# Side-chain changes in a minibinder designed against Gp37

The target was the Gp37 protein from Flavobacterium.

Target sequence: MKQSIEEQILEKTINHLTHHTTAQYIDEDWGQLSDYGQNPPVKWFCILIDISAANYSDIGRDRKECPANRQQGTGIFTFTIADLKLTNSSAKAPALQKEKSRSIHAYKEMVHEALQGFAPTETTGGFVRTGMRKIKRDDGIQQYQITYTLGLNNV

Starting binder sequence: DVSEFELEAEFRSAFHQRMFEVFQIARRVFRARFRKSGPTSEADRREFRKQFRKFIRRLFRAFRKQQ

In silico complex, binder last:
Amino acid sequence: MKQSIEEQILEKTINHLTHHTTAQYIDEDWGQLSDYGQNPPVKWFCILIDISAANYSDIGRDRKECPANRQQGTGIFTFTIADLKLTNSSAKAPALQKEKSRSIHAYKEMVHEALQGFAPTETTGGFVRTGMRKIKRDDGIQQYQITYTLGLNNV
Amino acid sequence: DVSEFELEAEFRSAFHQRMFEVFQIARRVFRARFRKSGPTSEADRREFRKQFRKFIRRLFRAFRKQQ
């Protein structure tokens, strides 16, 4: 049975991020941060991957492939990076806060260093960052969405 | 000498850990049932999330009753 290109990209990208970041949970986006209220089923800091869109154009036929009409395209991938903010406005518990926290901006940079130019499969180009957006929340979770494009060849 | 803050944090951590474990198990079961169909469709993910949200609310109520 042949794995889809999306499954291949997800598997390789998750594996790559696992080996090149300190993220505690890396997965496809199943709504973990939006659908479960105050109890997201994640570990912190986390990376969630969404295959957001793709466009395609035809490049010709190859009778050895299924389907025989081959295409090239560009996939749009959204990487959500989230961490639970620990706020300490009191000197009474400084050690607990200091030992556990890196800035989410450090995590964003770590992820970008791992992703930019990374080619998940032999039929893809490398990821190229195209955008960043902060997602405002009122529950102590810091969340950013970083958008990448990925070239798709002979799919 | 456990503070109320530490005790509350411990309860939240235990529930969160259980919810995470249940989510991972449910996700693996869901994917195994649909592995041969290729990528999970948007409709399938929506139905999974709907069913899983109902299950998690029941689990949370049960966890609270055991307190």

All structures and outcomes described here were computed predictions, not measurements.

Trial 1. The starting design, which had no reliable pose from which to read contacts, received M19F in helix 1 and R49K in helix 2. The mutant looked like an improvement in the predictions and became the template, the design on which further changes were made. F19 lay against target Y36 and P41. K49 rested on target E28 and W30, formed salt bridges with E28 and D50, and hydrogen-bonded to the D29 backbone. Either change could have anchored the binder.

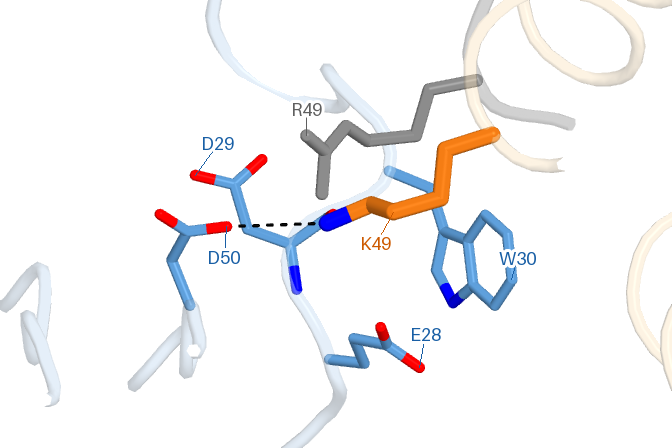
R49K beside target E28, D29, W30 and D50, with the old binder laid onto the new pose, the old side chain gray, the new one orange and target residues blue. These views use one predicted model apiece and draw its polar contacts as dashes; the text follows the consensus of the predictions, so the two can differ.

Trial 2. F34E replaced a ring that grazed target E7, and K49E reversed the charge paired with target E28 and D50. The changes left a far weaker predicted binder, with no reliable pose. Repulsion between E49 and this acidic patch was a likely cause, although F34E may have contributed.

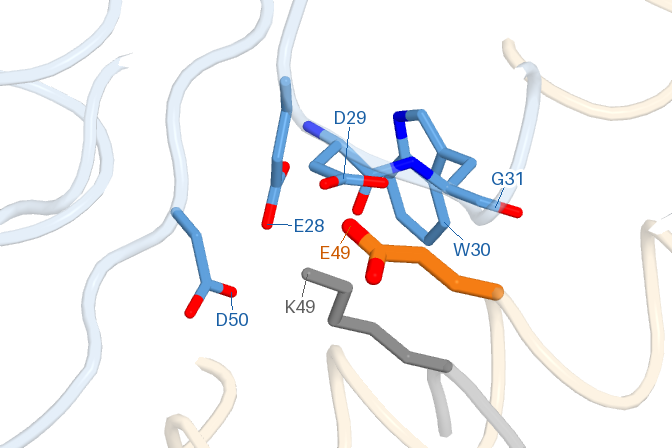
K49E beside target E28, D29, W30, G31 and D50, with the variant laid onto the earlier design's pose.

Trial 3. R35Y altered an arginine paired with target E11, and F60V a ring lying against target Y36 and N39. When both were introduced, predicted affinity fell, and the binder could no longer be placed with confidence. Valine was perhaps too short to cover the surface beneath the ring, but its effect could not be separated from that of R35Y.

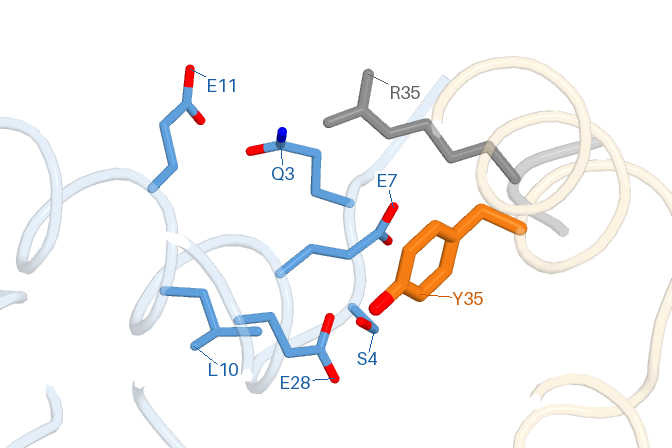
R35Y with target Q3, S4, E7, L10, E11 and E28.

Trial 4. F23M was combined with R53K. F23 had touched target Q32, Y36 and P41, while R53 had lain along target W30 and G31, with a hydrogen bond to S34 and a salt bridge to D35. Owing to the pair, the modelled complex weakened greatly and had no dependable pose. Since hydrophobicity and charge were conserved, the shape of the ring or of arginine's guanidinium group probably mattered.

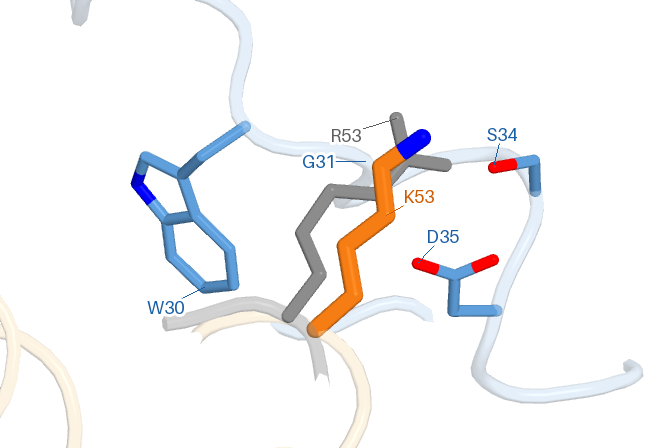
R53K with target W30, G31, S34 and D35.

Trial 5. The next change was I56M, at a helix 2 residue in contact with target Y36. It helped predicted binding and was carried forward. Methionine touched the same tyrosine, so the contacts alone did not explain the gain. Its flexible, unbranched chain may have fitted the ring more closely or suited the helix better.

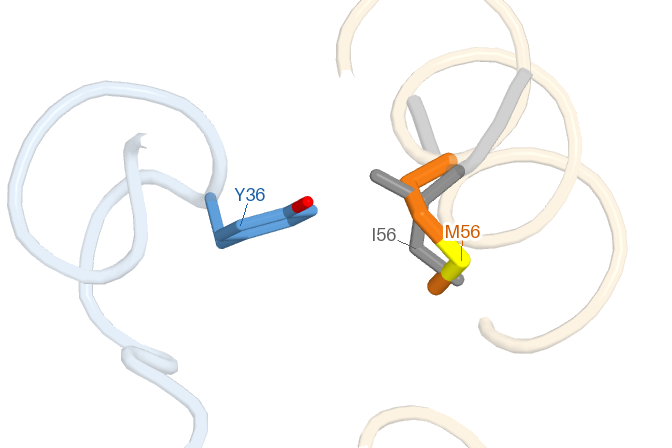
I56M with target Y36.

Trial 6. F15Y added a hydroxyl to a ring resting on target N39, and R45K replaced an arginine bridging target E7 and E28. In the predictions, this mutant looked like a large step backward. Y15 still met N39, but K45 only brushed target E6, and binder K49 no longer lay against E28. Lysine may have lacked the reach to engage both carboxylates, though a cost from F15Y remained possible.

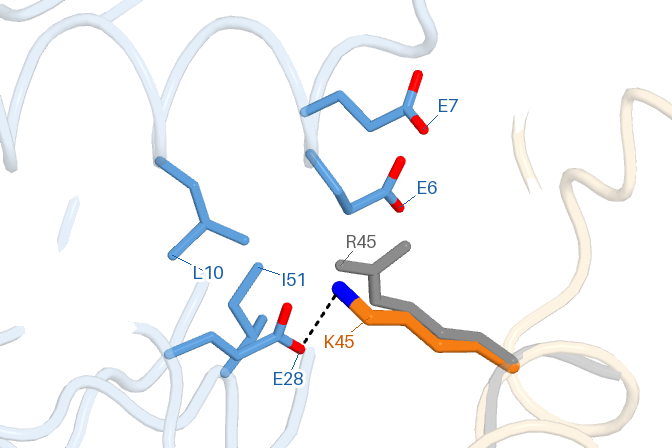
R45K with target E6, E7, L10, E28 and I51.

Trial 7. R35K changed a helix 1 residue that, in the current template, made only glancing contact with target M1, Q3 and E7. It left the binder about equally good in predicted affinity and was not adopted. K35 merely grazed M1, suggesting that this position now contributed little.

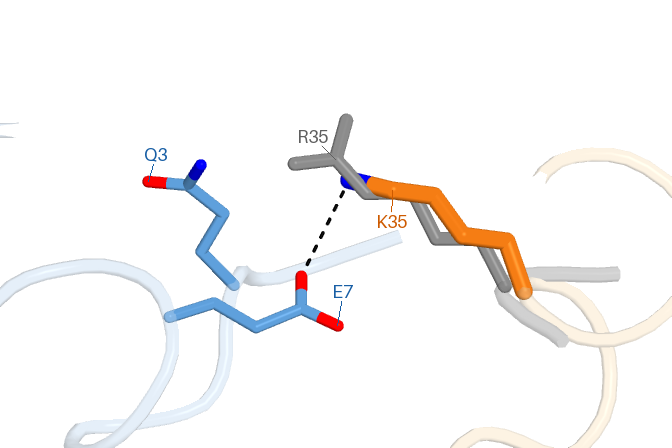
R35K with target Q3 and E7.

Trial 8. Q24H altered a residue that touched and hydrogen-bonded to target Y25, and R53Q the arginine engaging target W30, G31, S34 and D35. With both in place, computed affinity dropped. H24 kept the Y25 contacts and bonded to the target P41 backbone, whereas Q53 retained only W30. Elsewhere, binder H16 met target N39 and binder R31 met W30, while binder R27 stopped resting on target D27. The lost polar bonds of R53 seemed the likeliest cause.

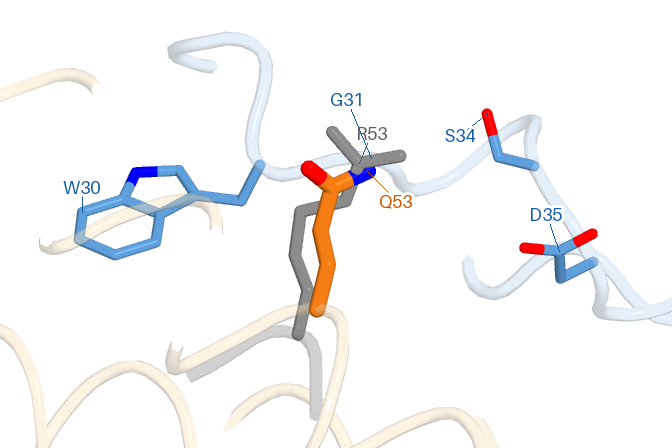
R53Q with target W30, G31, S34 and D35.

Trial 9. G38W replaced a loop glycine that skimmed target M1, and R45Q neutralized the partner of target E7 and E28. As a result of the two changes, the predicted complex weakened. Neither new residue held a lasting contact, and binder K49 again ceased to lie against E28. Loss of the salt bridges was a plausible reason, although the loop may also have needed glycine's flexibility.

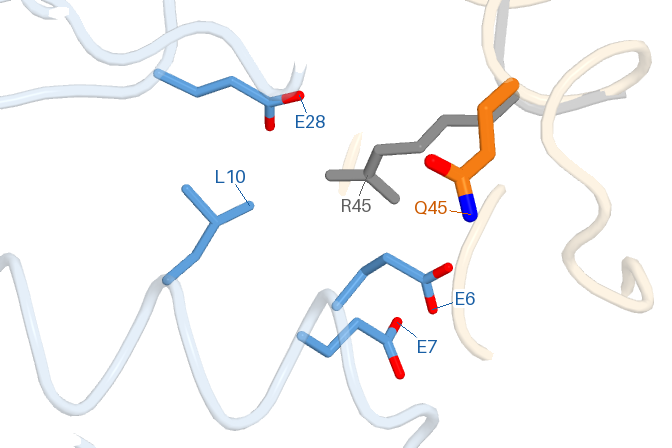
R45Q with target E6, E7, L10 and E28.

Trial 10. This trial concerned K49P and M56E, at residues that had engaged target E28, D29, W30 and D50, and target Y36, respectively. The pair severely hurt predicted binding, and no trustworthy pose emerged. Proline probably distorted helix 2 as well as removing a well-connected side chain, while glutamate brought charge to a hydrophobic contact.

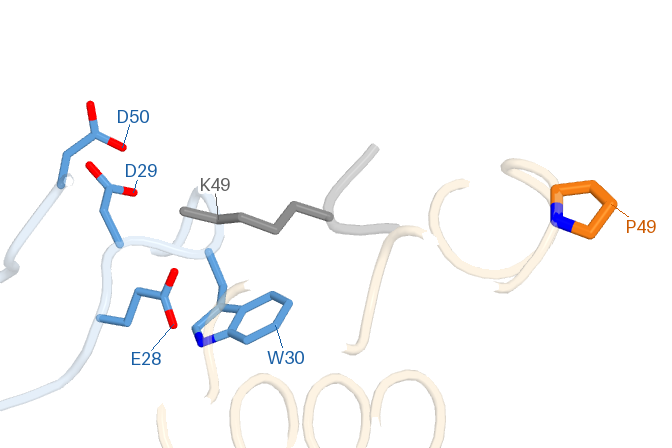
K49P beside target E28, D29, W30 and D50, with the variant laid onto the earlier design's pose.

Trial 11. E42L replaced a glutamate near the like-charged target E6, and F60Y extended the ring on target Y36 and N39. The mutant appeared to be an advance in predicted binding and became the template. L42 settled against target I51 and A53, while Y60 kept the ring contacts and hydrogen-bonded to N39 and the Y36 backbone. Binder R31 also paired with target E7, and binder R46 bonded to the target S52 backbone. Relieved repulsion, hydrophobic burial and new hydrogen bonds could each have helped.

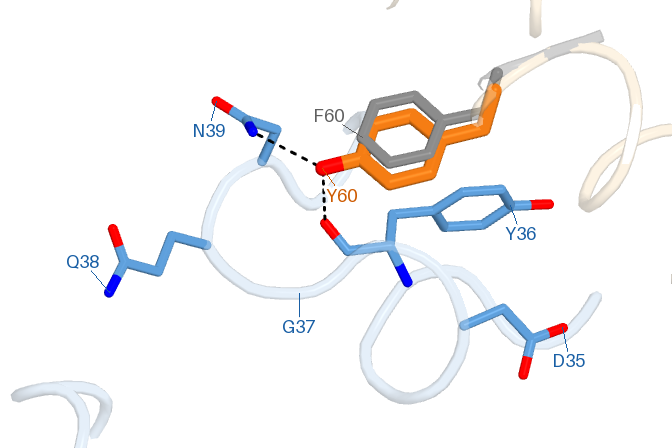
F60Y with target D35, Y36, G37, Q38 and N39.

Trial 12. F20L changed a ring seated among target Y25, P41, V42 and K43, and R46Y the arginine bonded to the target S52 backbone. They left the design a weaker predicted binder. L20 kept the same neighbours, but Y46 found no stable partner, and binder Q24 lost its hydrogen bond to Y25. A looser fit by leucine, the missing bonds, or both may have been responsible.

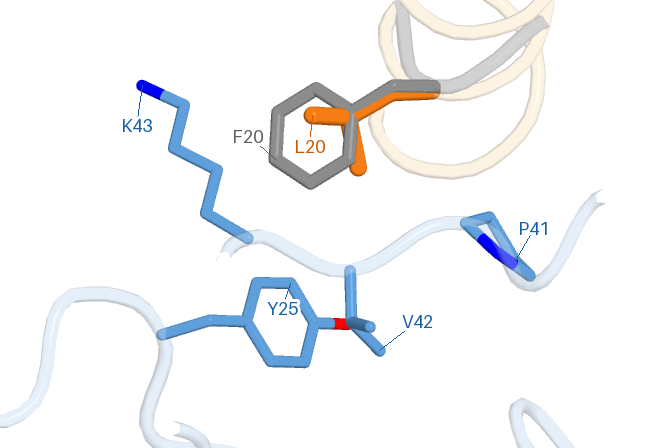
F20L with target Y25, P41, V42 and K43.

Trial 13. F15S and F20I replaced two helix 1 rings, the first on target N39 and the second on target Y25, P41, V42 and K43. When they were put into the binder, predicted affinity fell sharply. S15 made no persistent contact, and I20 no longer reached Y25. The smaller side chains presumably left this surface poorly covered, though their separate costs were unknown.

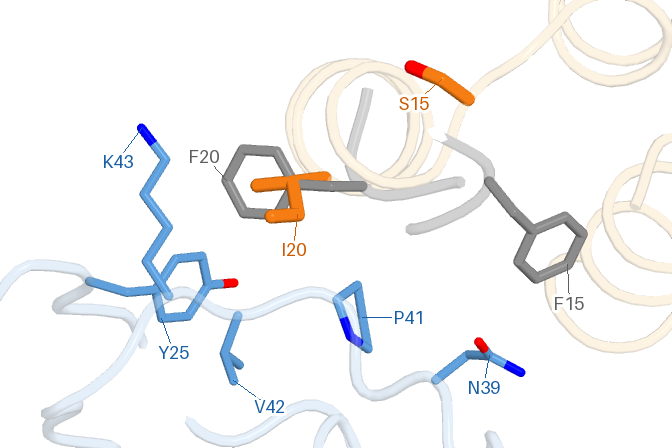
F20I and F15S with target Y25, N39, P41, V42 and K43.

Trial 14. F20K and Y60E put charges in place of the ring spanning target Y25 and P41 to K43 and the ring bonded to target Y36 and N39. Owing to these changes, the modelled complex became much weaker. K20 touched only P41 and bonded to the V42 backbone, E60 only rested on Y36, and binder F15 lost N39. Charged, flexible chains apparently substituted poorly for aromatic surface at one or both sites.

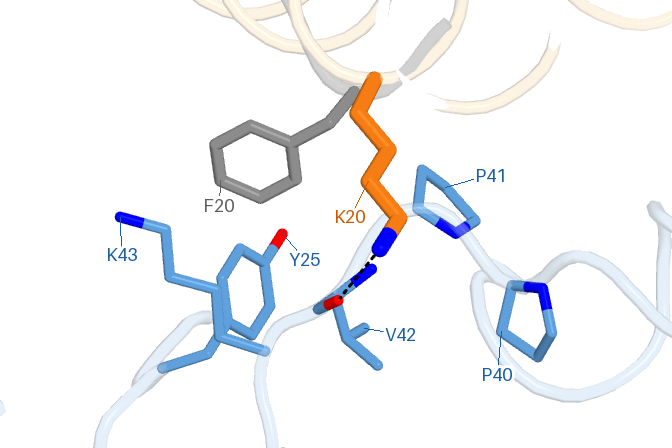
F20K with target Y25, P40, P41, V42 and K43.

Trial 15. Next came K49H, at the lysine that touched target W30, bonded to the D29 backbone and paired with E28 and D50. It made little difference to predicted binding, and the template kept lysine. H49 preserved the contacts with E28, D29 and W30, with a hydrogen bond to E28 in place of the salt bridges. Fit and hydrogen bonding therefore seemed to matter more here than a full positive charge.

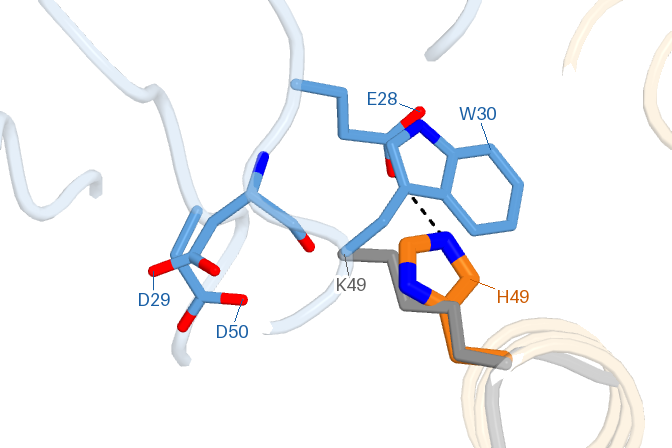
K49H with target E28, D29, W30 and D50.

Trial 16. R27M replaced an arginine that lay on target D27 and W30 and formed a salt bridge with the former, while Q66A changed a residue with no regular partner. The mutant looked like a predicted improvement, and both changes entered the template. M27 still touched both residues, binder F30 gained contact with W30, and binder R31 switched from target E7 to D27, although binder R53 lost its bond to target S34. Better enclosure of W30 was a plausible reason, but R27M was not tested alone.

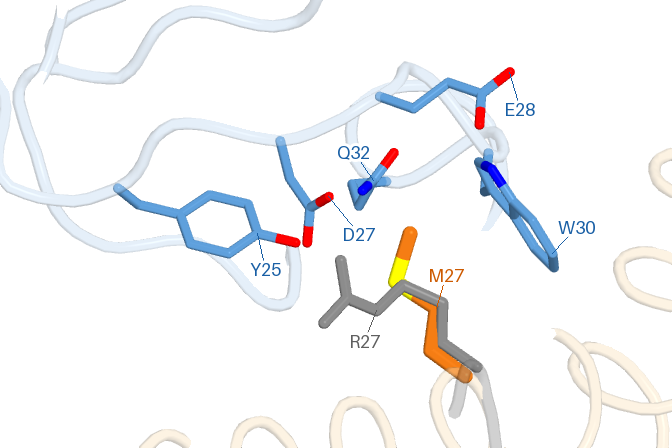
R27M with target Y25, D27, E28, W30 and Q32.

Trial 17. R12N, at a position without sustained target contact, accompanied Q24H, at the glutamine hydrogen-bonded to target Y25. When both were introduced, predicted affinity held about level, and neither was retained. N12 remained unengaged, while H24 kept the bond and leaned on target Y25 and P41. The added contact apparently brought little net benefit.

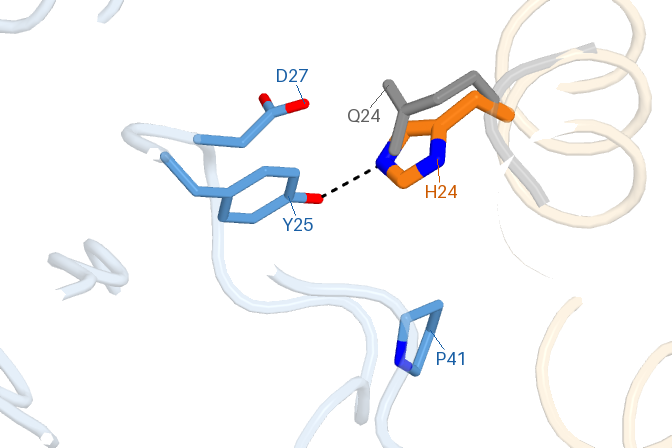
Q24H with target Y25, D27 and P41.

Trial 18. Q24H, again at the partner of target Y25, was paired with F55E, at a helix 2 residue with no consistent target contact. With these changes the modelled complex stayed about as strong as before, and the template stood. H24 behaved as in trial 17, E55 remained unengaged, and binder M27 lost contact with target D27. Histidine thus seemed tolerated, which pointed further to R53Q as the liability in trial 8.

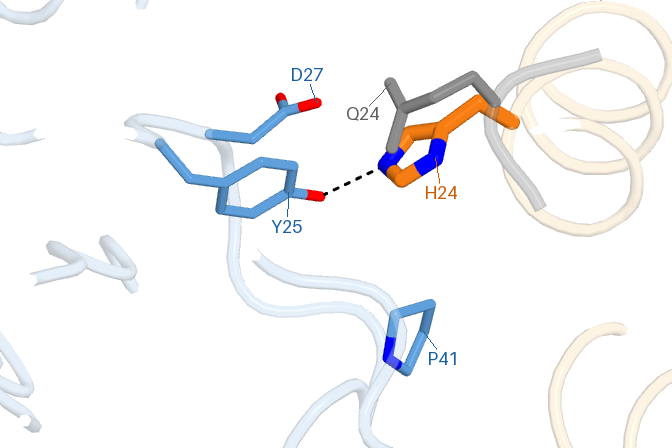
Q24H beside target Y25, D27 and P41.

The best design was that of trial 16, carrying M19F, R27M, E42L, R49K, I56M, F60Y and Q66A. It was predicted to bind far better than the starting design, and its interface was modelled with confidence.

Final binder sequence: DVSEFELEAEFRSAFHQRFFEVFQIAMRVFRARFRKSGPTSLADRREFKKQFRKFMRRLYRAFRKAQ

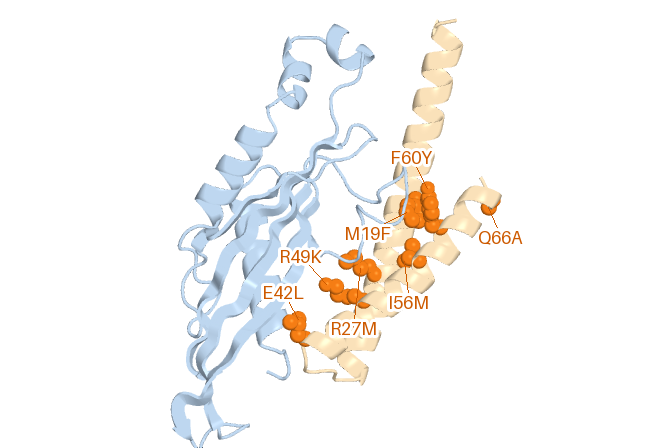
The whole final complex, with the target pale blue, the binder pale orange and the side chains that differ from the start as orange spheres.

Overall, the predictions favored large aromatic or hydrophobic side chains over target Y25, Y36 and N39 to K43. The binder supplied F15, F19, F20, F23, M56 and Y60, with hydrogen bonds from H16, Q24 and Y60. Target W30 was surrounded by binder M27, F30, F48 and F52 and the long chains of R31, K49 and R53, while binder L42 covered target I51 and A53. Of the adopted changes, only I56M was shown to help on its own.

Opposite the target's acidic residues, the predictions favored arginine at binder position 45, facing E7 and E28, and at position 53, facing D35, with lysine or histidine at position 49. Binder R31 and R57 added salt bridges to target D27 and D35, respectively. The changes to avoid, all inferred from paired substitutions, were smaller or charged replacements for the rings at binder positions 15, 20, 23 and 60, lysine or glutamine at 45 and 53, glutamate at 49 or 56, and proline at 49.